# Varying a minibinder against Streptococcus beta-galactosidase subunit beta

The binder covered a patch of beta strands and flanking loops on beta-galactosidase subunit beta from Streptococcus, a surface that mixes hydrophobic, polar and charged side chains. All structures and binding outcomes here were computed, and none was tested by experiment.

Target sequence: MLYDVLENIRRYKGIHRHLDVAIDFLLTRDLRSLTDGKHVILEDKVVLFIQHNCLNKEDNALFEYHKRYADLHLLVEGNERVRYGLGYKQEAVSFDEASDIGFVTCERTYDLDLGNDCFCYFFPNEAHQPNGFNDDGDAVTKCLIKVLMED

Starting 73-residue minibinder: KKNFLIKAKSGFEAYEIKLALKKYLKEKGRTDLGIWARSRSGNNVFFIFEVADSVTKKELQEIVEKVIELMEK

A model of the two together, with the target as the first chain:
Amino acid sequence: MLYDVLENIRRYKGIHRHLDVAIDFLLTRDLRSLTDGKHVILEDKVVLFIQHNCLNKEDNALFEYHKRYADLHLLVEGNERVRYGLGYKQEAVSFDEASDIGFVTCERTYDLDLGNDCFCYFFPNEAHQPNGFNDDGDAVTKCLIKVLMED
Amino acid sequence: KKNFLIKAKSGFEAYEIKLALKKYLKEKGRTDLGIWARSRSGNNVFFIFEVADSVTKKELQEIVEKVIELMEK
């Protein structure tokens, strides 16, 4: 997983060509100028979403993961807690191939603050739990980029 | 008990749908169901229900879609 200030995002070029496309888009565009919903950056390989989310205040043991796509998370506005999970214990449901999503419990969890001009990037198979309340407002405007990590 | 993943499309946030689901199920006299809610890109919402063995996935899908329909009014 990657977690860093957005100002440093150039250093992560060279990992994967589809991630490079996402990084270049972020370096050249004002996210506040994007309309809500889906923006296709590169076919089905790099897709950006502008979302308005109400944050979850309840405890939640389930972490999501993907097999084909990575998730790039950053905020346009607000403050969100995103959790990273390690040491998978149990699948809560069968993996859904059509939606590229599964849900697991994790042995170890780590909190990431997303509202300090930071981004996080979860590779395929990395368990994460976004949309957490972080003691600073109940709602966020979020940029989520789905990045296909296959060639 | 068993778990089901339910997928739907909605312009509402998954958390708001979760609150409406809890209210609807209570009004219908259904048992307290464990509901986990997530919003995903493209107006997709996901719910994981932890339910008694007698409950079917089809029934849950219909309930979620009904509640979304009621919220649109």

Each variant was compared with the baseline, the best design up to that point, and replaced it only if predicted to bind better. Below, residues numbered up to 48 belong to the binder, and those from 49 onward to the target.

## Ser41 to Gln

Ser41, on the binder's second strand, rested against target Phe49. The mutation appeared inconsequential for predicted binding. The longer glutamine kept that contact and reached target Lys146, while binder Trp36 lost touch with target Asn60, perhaps offsetting the gain.

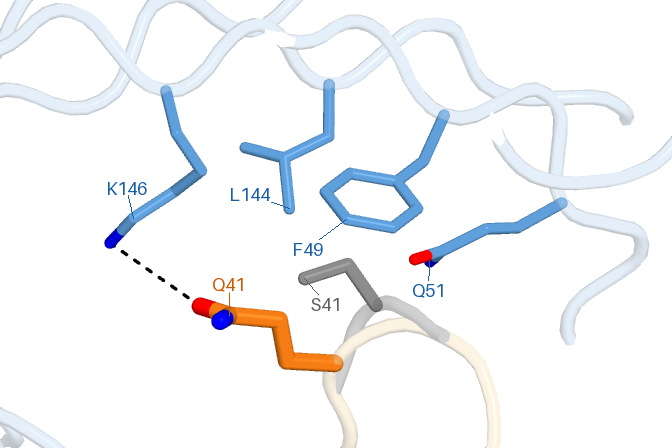
Ser41 to Gln, with the old side chain gray, the new one orange, and target Phe49, Gln51, Leu144 and Lys146 blue. Only one of the repeated predictions is pictured each time, with dashes for its possible hydrogen bonds; only those that persist from model to model count as bonds in the text.

## Trp36 to Ser

Trp36, also on the second strand, lay against target Asn60 and Leu62. For the serine variant, predicted affinity held steady. Serine only grazed those residues, but binder Ala37 and Ser39 gained contacts as Arg40 and Ser41 lost theirs, suggesting that the strand could compensate for the missing ring.

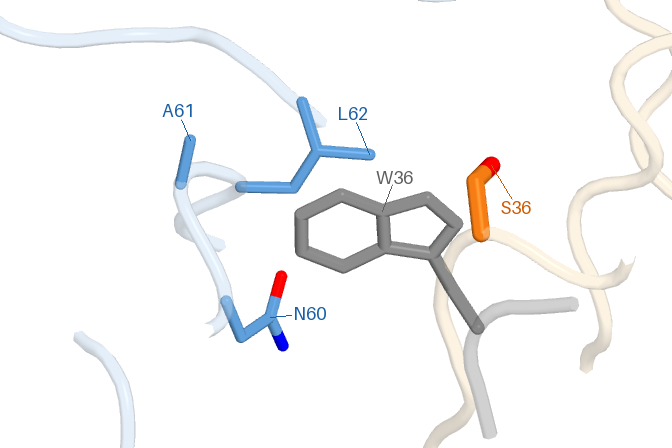
Trp36 to Ser beside target Asn60, Ala61 and Leu62.

## Leu5 to Ile and Ile48 to Tyr

Leu5, on the first strand, touched target Val93, Asp96 and Phe103; Ile48, on the third, touched Leu62, Val93 and Phe103. The pair was predicted to be strongly affinity-reducing. No reliable binding pose emerged, possibly because tyrosine crowded this largely hydrophobic patch.

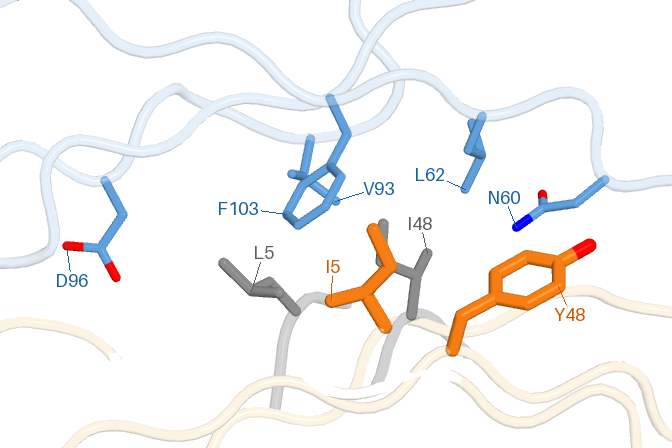
Leu5 to Ile and Ile48 to Tyr near target Leu62, Val93, Asp96 and Phe103.

## Trp36 to Met

Flexible methionine replaced the ring that touched target Asn60 and Leu62. Against the baseline, it likely tied on predicted binding. It retained Leu62, and binder Arg38 gained bonds to target Asn56 and Glu58 while Arg40 and Ser41 lost contacts. Tryptophan again seemed dispensable.

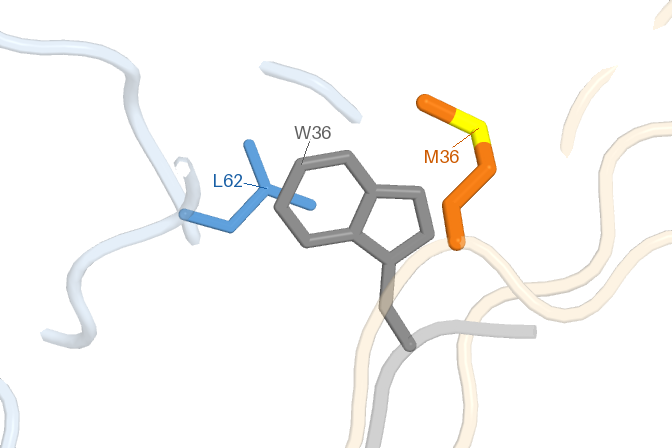
Trp36 to Met at target Leu62, with the old binder laid onto the new pose.

## Gly42 to Lys

Gly42 sat in a loop, just brushing target Phe49. With lysine there, the modeled interaction suffered greatly. The binder could not be placed with confidence; the loop may have needed glycine's small size or backbone freedom.

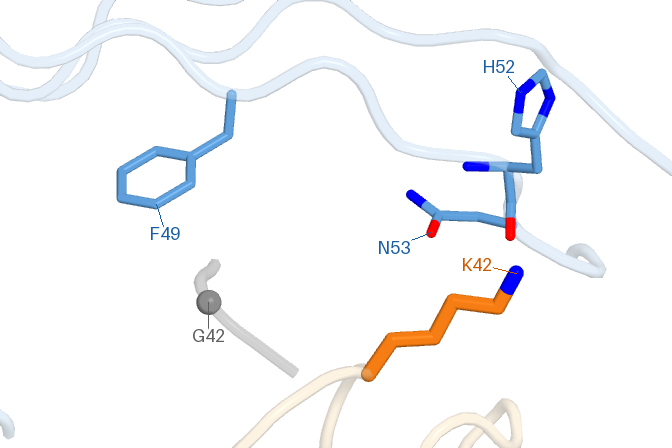
Gly42 to Lys, laid onto the earlier design's pose, near target Phe49, His52 and Asn53.

## Glu16 to Lys and Arg38 to Tyr

Glu16, on the first helix, grazed target Cys54, and Arg38, on the second strand, grazed Glu64. Together the mutations appeared detrimental to predicted binding. Without a dependable pose, neither the charge reversal nor the new ring could be singled out.

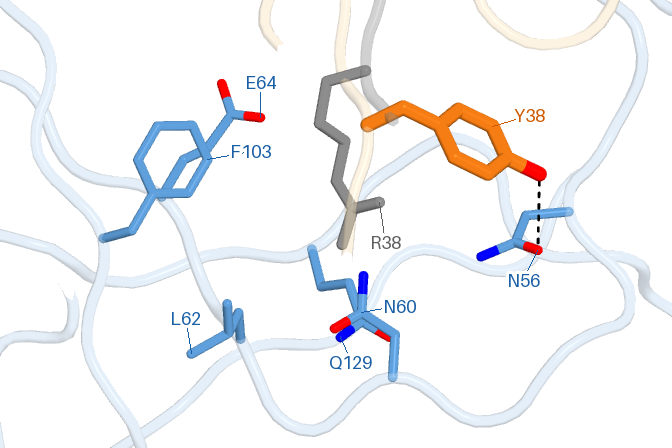
Arg38 to Tyr among target Asn56, Asn60, Leu62 and Glu64.

## Tyr15 to Phe and Glu16 to Asp

Both helix residues lightly touched target Cys54. For this variant, predicted affinity declined sharply. Removing a hydroxyl and shortening an acid are conservative changes, yet no convincing pose remained, and the earlier contacts did not explain why.

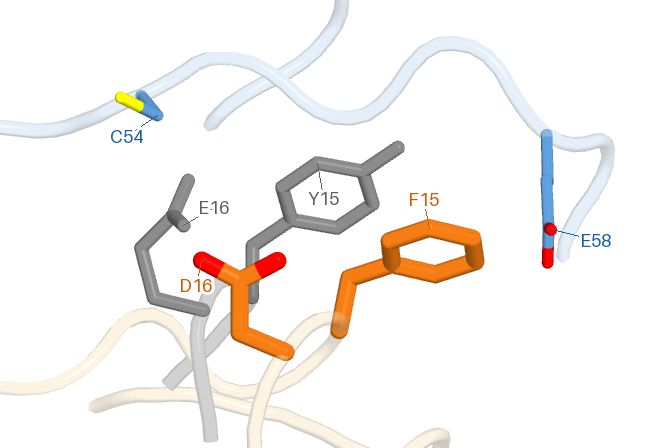
Tyr15 to Phe and Glu16 to Asp near target Cys54 and Glu58.

## Ile48 to Val

This mutation trimmed one carbon from a side chain nestled against target Leu62, Val93 and Phe103. The prediction was affinity-neutral. Valine kept the same partners, presumably because it is also branched and hydrophobic.

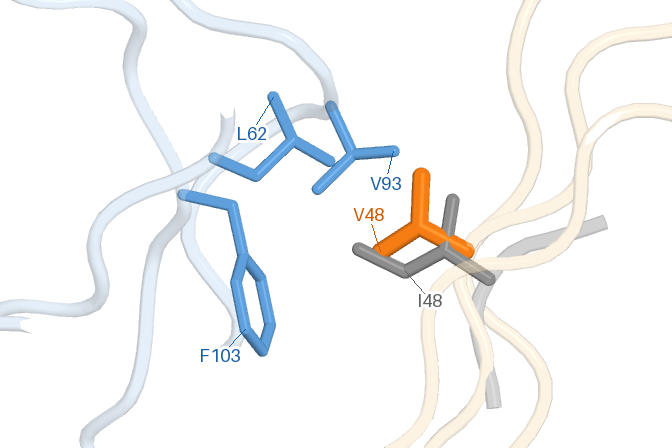
Ile48 to Val against target Leu62, Val93 and Phe103.

## Ile48 to Tyr

Tyrosine, now on its own, replaced the isoleucine facing target Leu62, Val93 and Phe103. Against the baseline, it likely lost heavily on predicted binding. No trustworthy pose emerged. Since valine was tolerated, tyrosine was probably too bulky or too polar here.

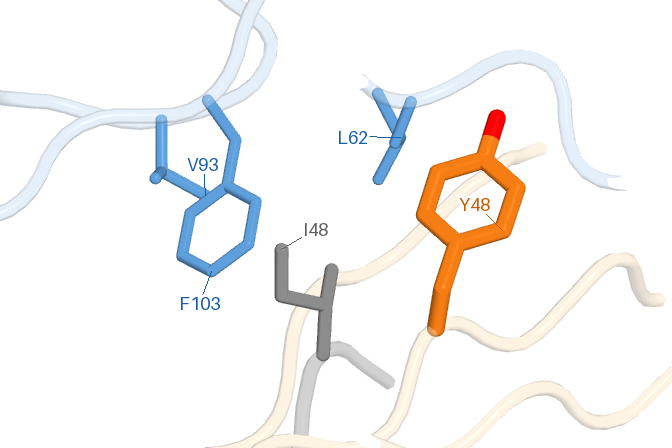
Ile48 to Tyr with target Leu62, Val93 and Phe103.

## Glu13 to Ser and Arg38 to Glu

Glu13, in a loop, leaned on target Asn53 and Cys54, while Arg38 scarcely reached Glu64. The modeled interaction benefited greatly, and this variant became the baseline.

Ser13 kept the packing and added a hydrogen bond to the Cys54 backbone; Glu38 hydrogen-bonded to target Asn56. Binder Tyr15, Ala37 and Ser39 also engaged target Leu55, Leu62 and Glu64, respectively. Binder Arg40 lost a hydrogen bond but escaped the like charge of target Lys146. Shorter polar side chains may have allowed a closer fit, although neither mutation was tested alone.

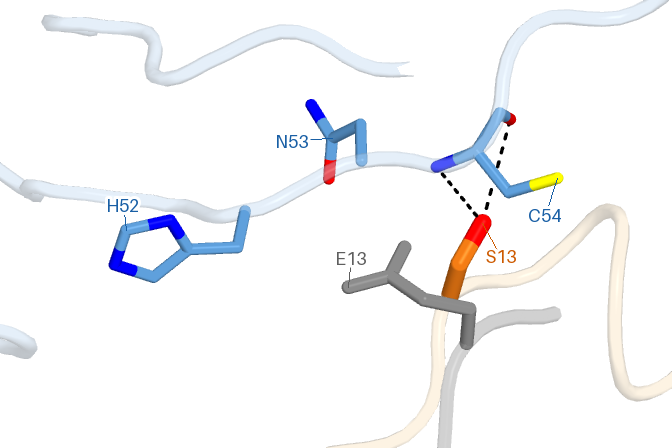
Glu13 to Ser beside target His52, Asn53 and Cys54.

## Asn3 to Glu and Ala37 to Leu

Asn3, on the first strand, hydrogen-bonded to the backbone of target Ala92; Ala37, on the second, touched Leu62. The pair appeared harmful to predicted binding. Glutamate, lacking asparagine's amide donor, lost the bond. Leu37 reached target Phe103, but binder Trp36 and Ile48 lost Leu62, suggesting that leucine displaced its neighbors.

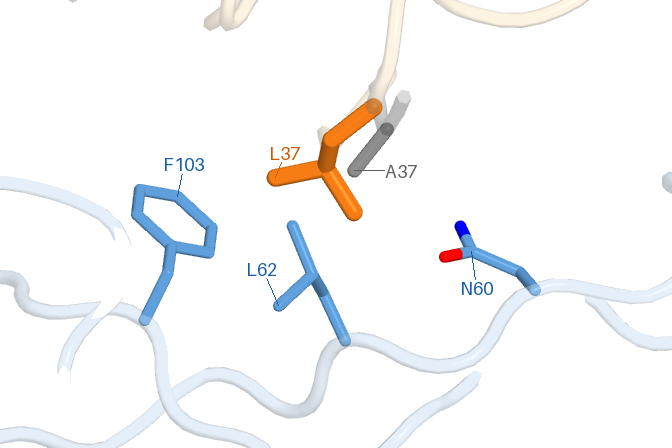
Ala37 to Leu near target Asn60, Leu62 and Phe103.

## Ile48 to Val, with Ser13 and Glu38 present

Ile48 still contacted target Leu62, Val93 and Phe103. For the valine variant, predicted affinity improved, and it became the baseline. Valine preserved those contacts, binder Ala37 reached Phe103, and binder Lys18 and Glu38 hydrogen-bonded to target Asn60. A previously neutral mutation thus depended on its background, perhaps because the smaller side chain let Glu38 settle closer.

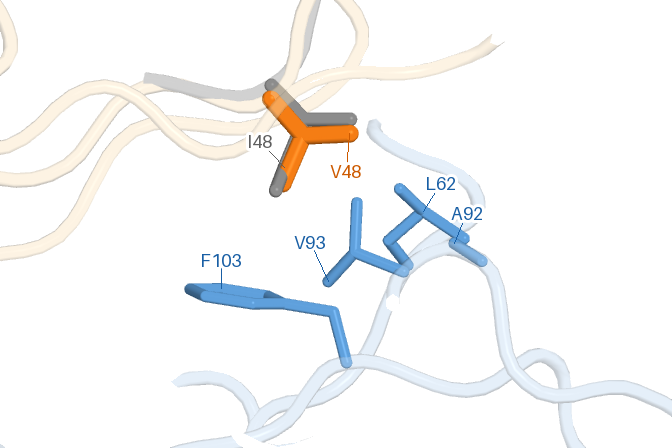
Ile48 to Val among target Leu62, Ala92, Val93 and Phe103.

## Phe4 to Trp and Ala37 to Tyr

Phe4, on the first strand, skimmed target Val93, and Ala37 sat against Leu62 and Phe103. The combination was predicted to be affinity-reducing. Trp4 remained marginal. Tyr37 added contact with target Asn60 and a hydrogen bond to Glu64, but binder Lys18 and Glu38 lost their bonds to Asn60. Bulk at position 37 again seemed to cost its neighbors.

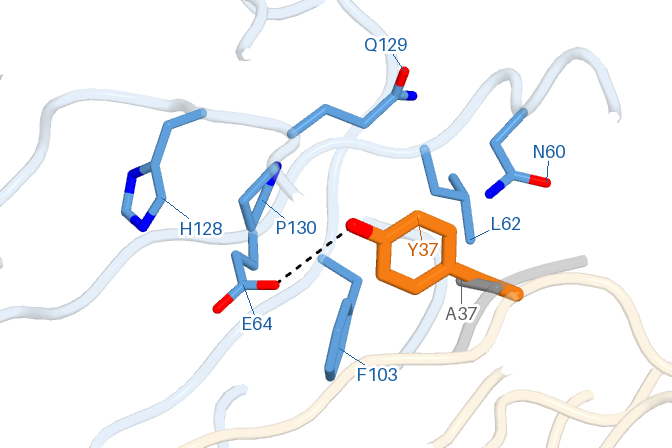
Ala37 to Tyr among target Asn60, Leu62, Glu64 and Phe103.

## Trp36 to Leu and Ser41 to Gln

Trp36 now rested on target Leu62, and Ser41 only grazed Lys146. Against the baseline, this pair likely won on predicted binding, and both mutations were carried forward.

Leucine maintained the Leu62 contact, and Gln41 hydrogen-bonded to Lys146. Binder Arg40 gained hydrogen bonds to target Asn53 and the His52 backbone, and the Gly42 backbone bonded to target Gln51. This polar network plausibly explained the gain. Gln41 alone had been neutral earlier, so it may have needed the other changes.

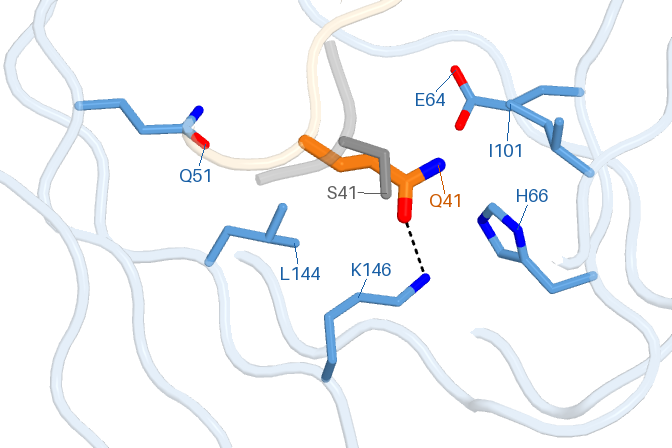
Ser41 to Gln near target Gln51, Glu64, His66 and Lys146.

## Ser13 to Lys and Gln41 to Tyr

Ser13 hydrogen-bonded to the backbone of target Cys54, and Gln41 to Lys146. With both replaced, the modeled interaction suffered. Lys13 bonded to the target His52 backbone instead, and Tyr41 lay against Ser99. Binder Leu36 gained backbone bonds, but Lys18 lost its salt bridge to target Glu58, suggesting a less favorable seating.

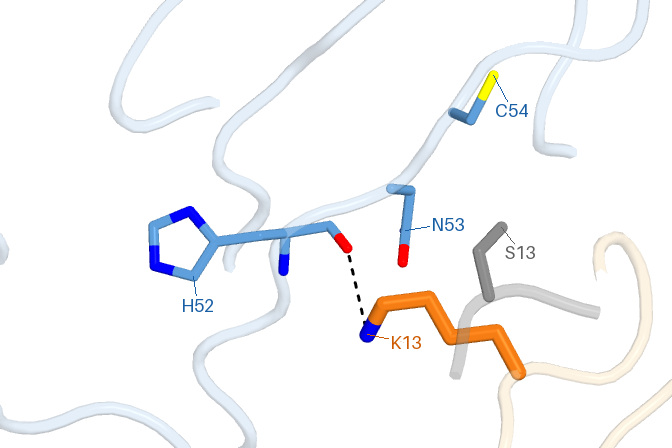
Ser13 to Lys beside target His52, Asn53 and Cys54.

## Gln41 to Tyr and Phe46 to Trp

Gln41 bonded to target Lys146, while Phe46, on the third strand, covered Ser99 and Ile101. The mutations appeared to make little difference to predicted binding. Tyr41 touched target Phe49 instead. Trp46 kept the packing and hydrogen-bonded to Ser99 as binder Lys7 lost its own bond there, possibly an even exchange.

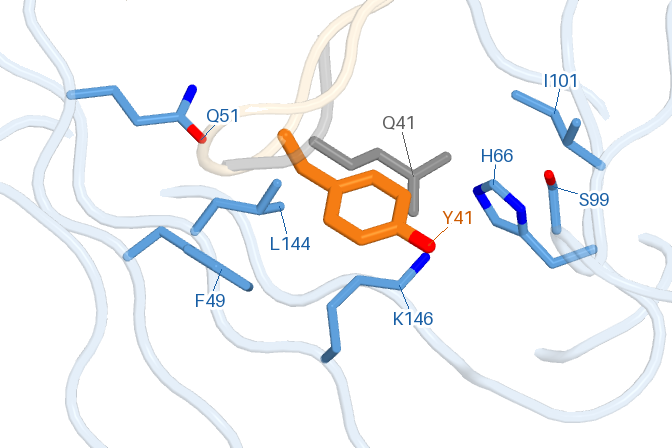
Gln41 to Tyr near target Phe49, Gln51, Ser99 and Lys146.

## Lys9 to Glu and Lys18 to Ala

Lys9, on the first strand, had no lasting target contact; Lys18, on the first helix, bonded to Glu58 and Asn60. For this variant, predicted affinity held steady. Neither new residue engaged the target. Lys18's bonds may have been worth little, as is common where water competes for polar groups.

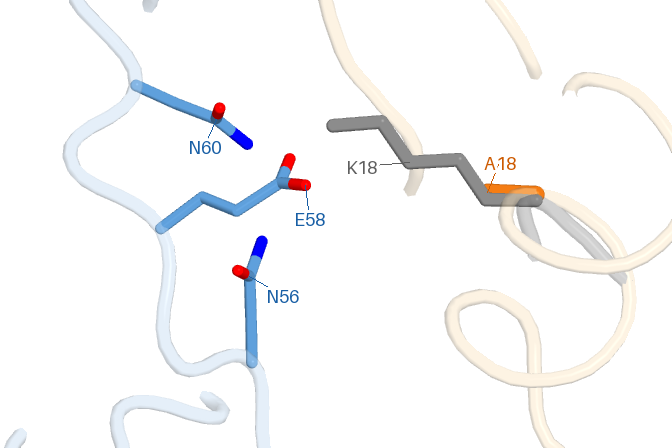
Lys18 to Ala near target Asn56, Glu58 and Asn60.

## Tyr15 to Thr and Lys22 to Asp

On the first helix, Tyr15 spanned target Cys54, Leu55, Asn56 and Glu58, and Lys22 formed a salt bridge with Glu58. The prediction for the pair was affinity-neutral. Thr15 covered less but hydrogen-bonded to the Cys54 backbone and target Asn131, perhaps balancing the repulsion between Asp22 and Glu58.

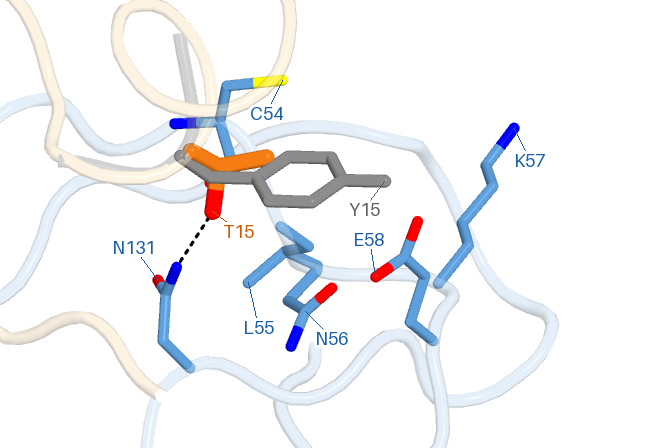
Tyr15 to Thr beside target Cys54, Leu55, Glu58 and Asn131.

## The final design and what the target wants

The best design combined Glu13 to Ser, Trp36 to Leu, Arg38 to Glu, Ser41 to Gln and Ile48 to Val. It was predicted to bind far better than the start, with a confidently modeled interface.

Final sequence: KKNFLIKAKSGFSAYEIKLALKKYLKEKGRTDLGILAESRQGNNVFFVFEVADSVTKKELQEIVEKVIELMEK

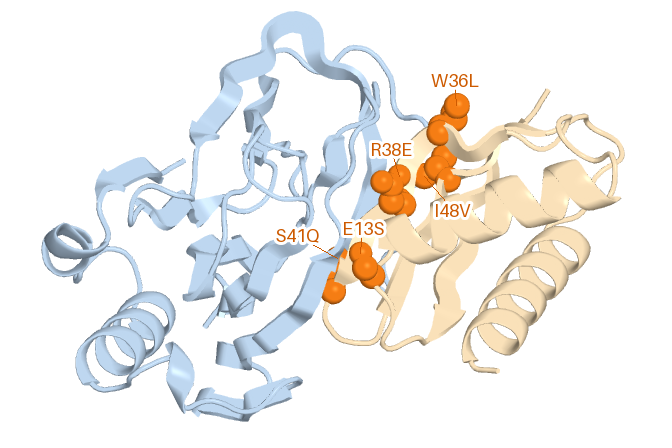
The final complex, with the target pale blue, the binder pale orange and side chains that differ from the start as orange spheres.

The predictions favored modestly sized hydrophobic side chains over target Leu62, Val93 and Phe103, supplied by binder Leu5, Leu36, Ala37 and Val48, with an aromatic ring at 46 covering target Ile101. Around this center they favored hydrogen-bonding groups: Ser13 facing the target Cys54 backbone, Glu38 facing Asn56 and Asn60, and Gln41 facing Lys146, supported by binder Asn3, Ser39 and Arg40. Position 36 was permissive, and either salt bridge to target Glu58 could be lost in the pairs tried.

The predictions most clearly disfavored tyrosine at 48 and lysine at 42. Bulky residues at 37, lysine at 13 and changes to Glu16 also warranted caution, though each was tested only alongside another mutation.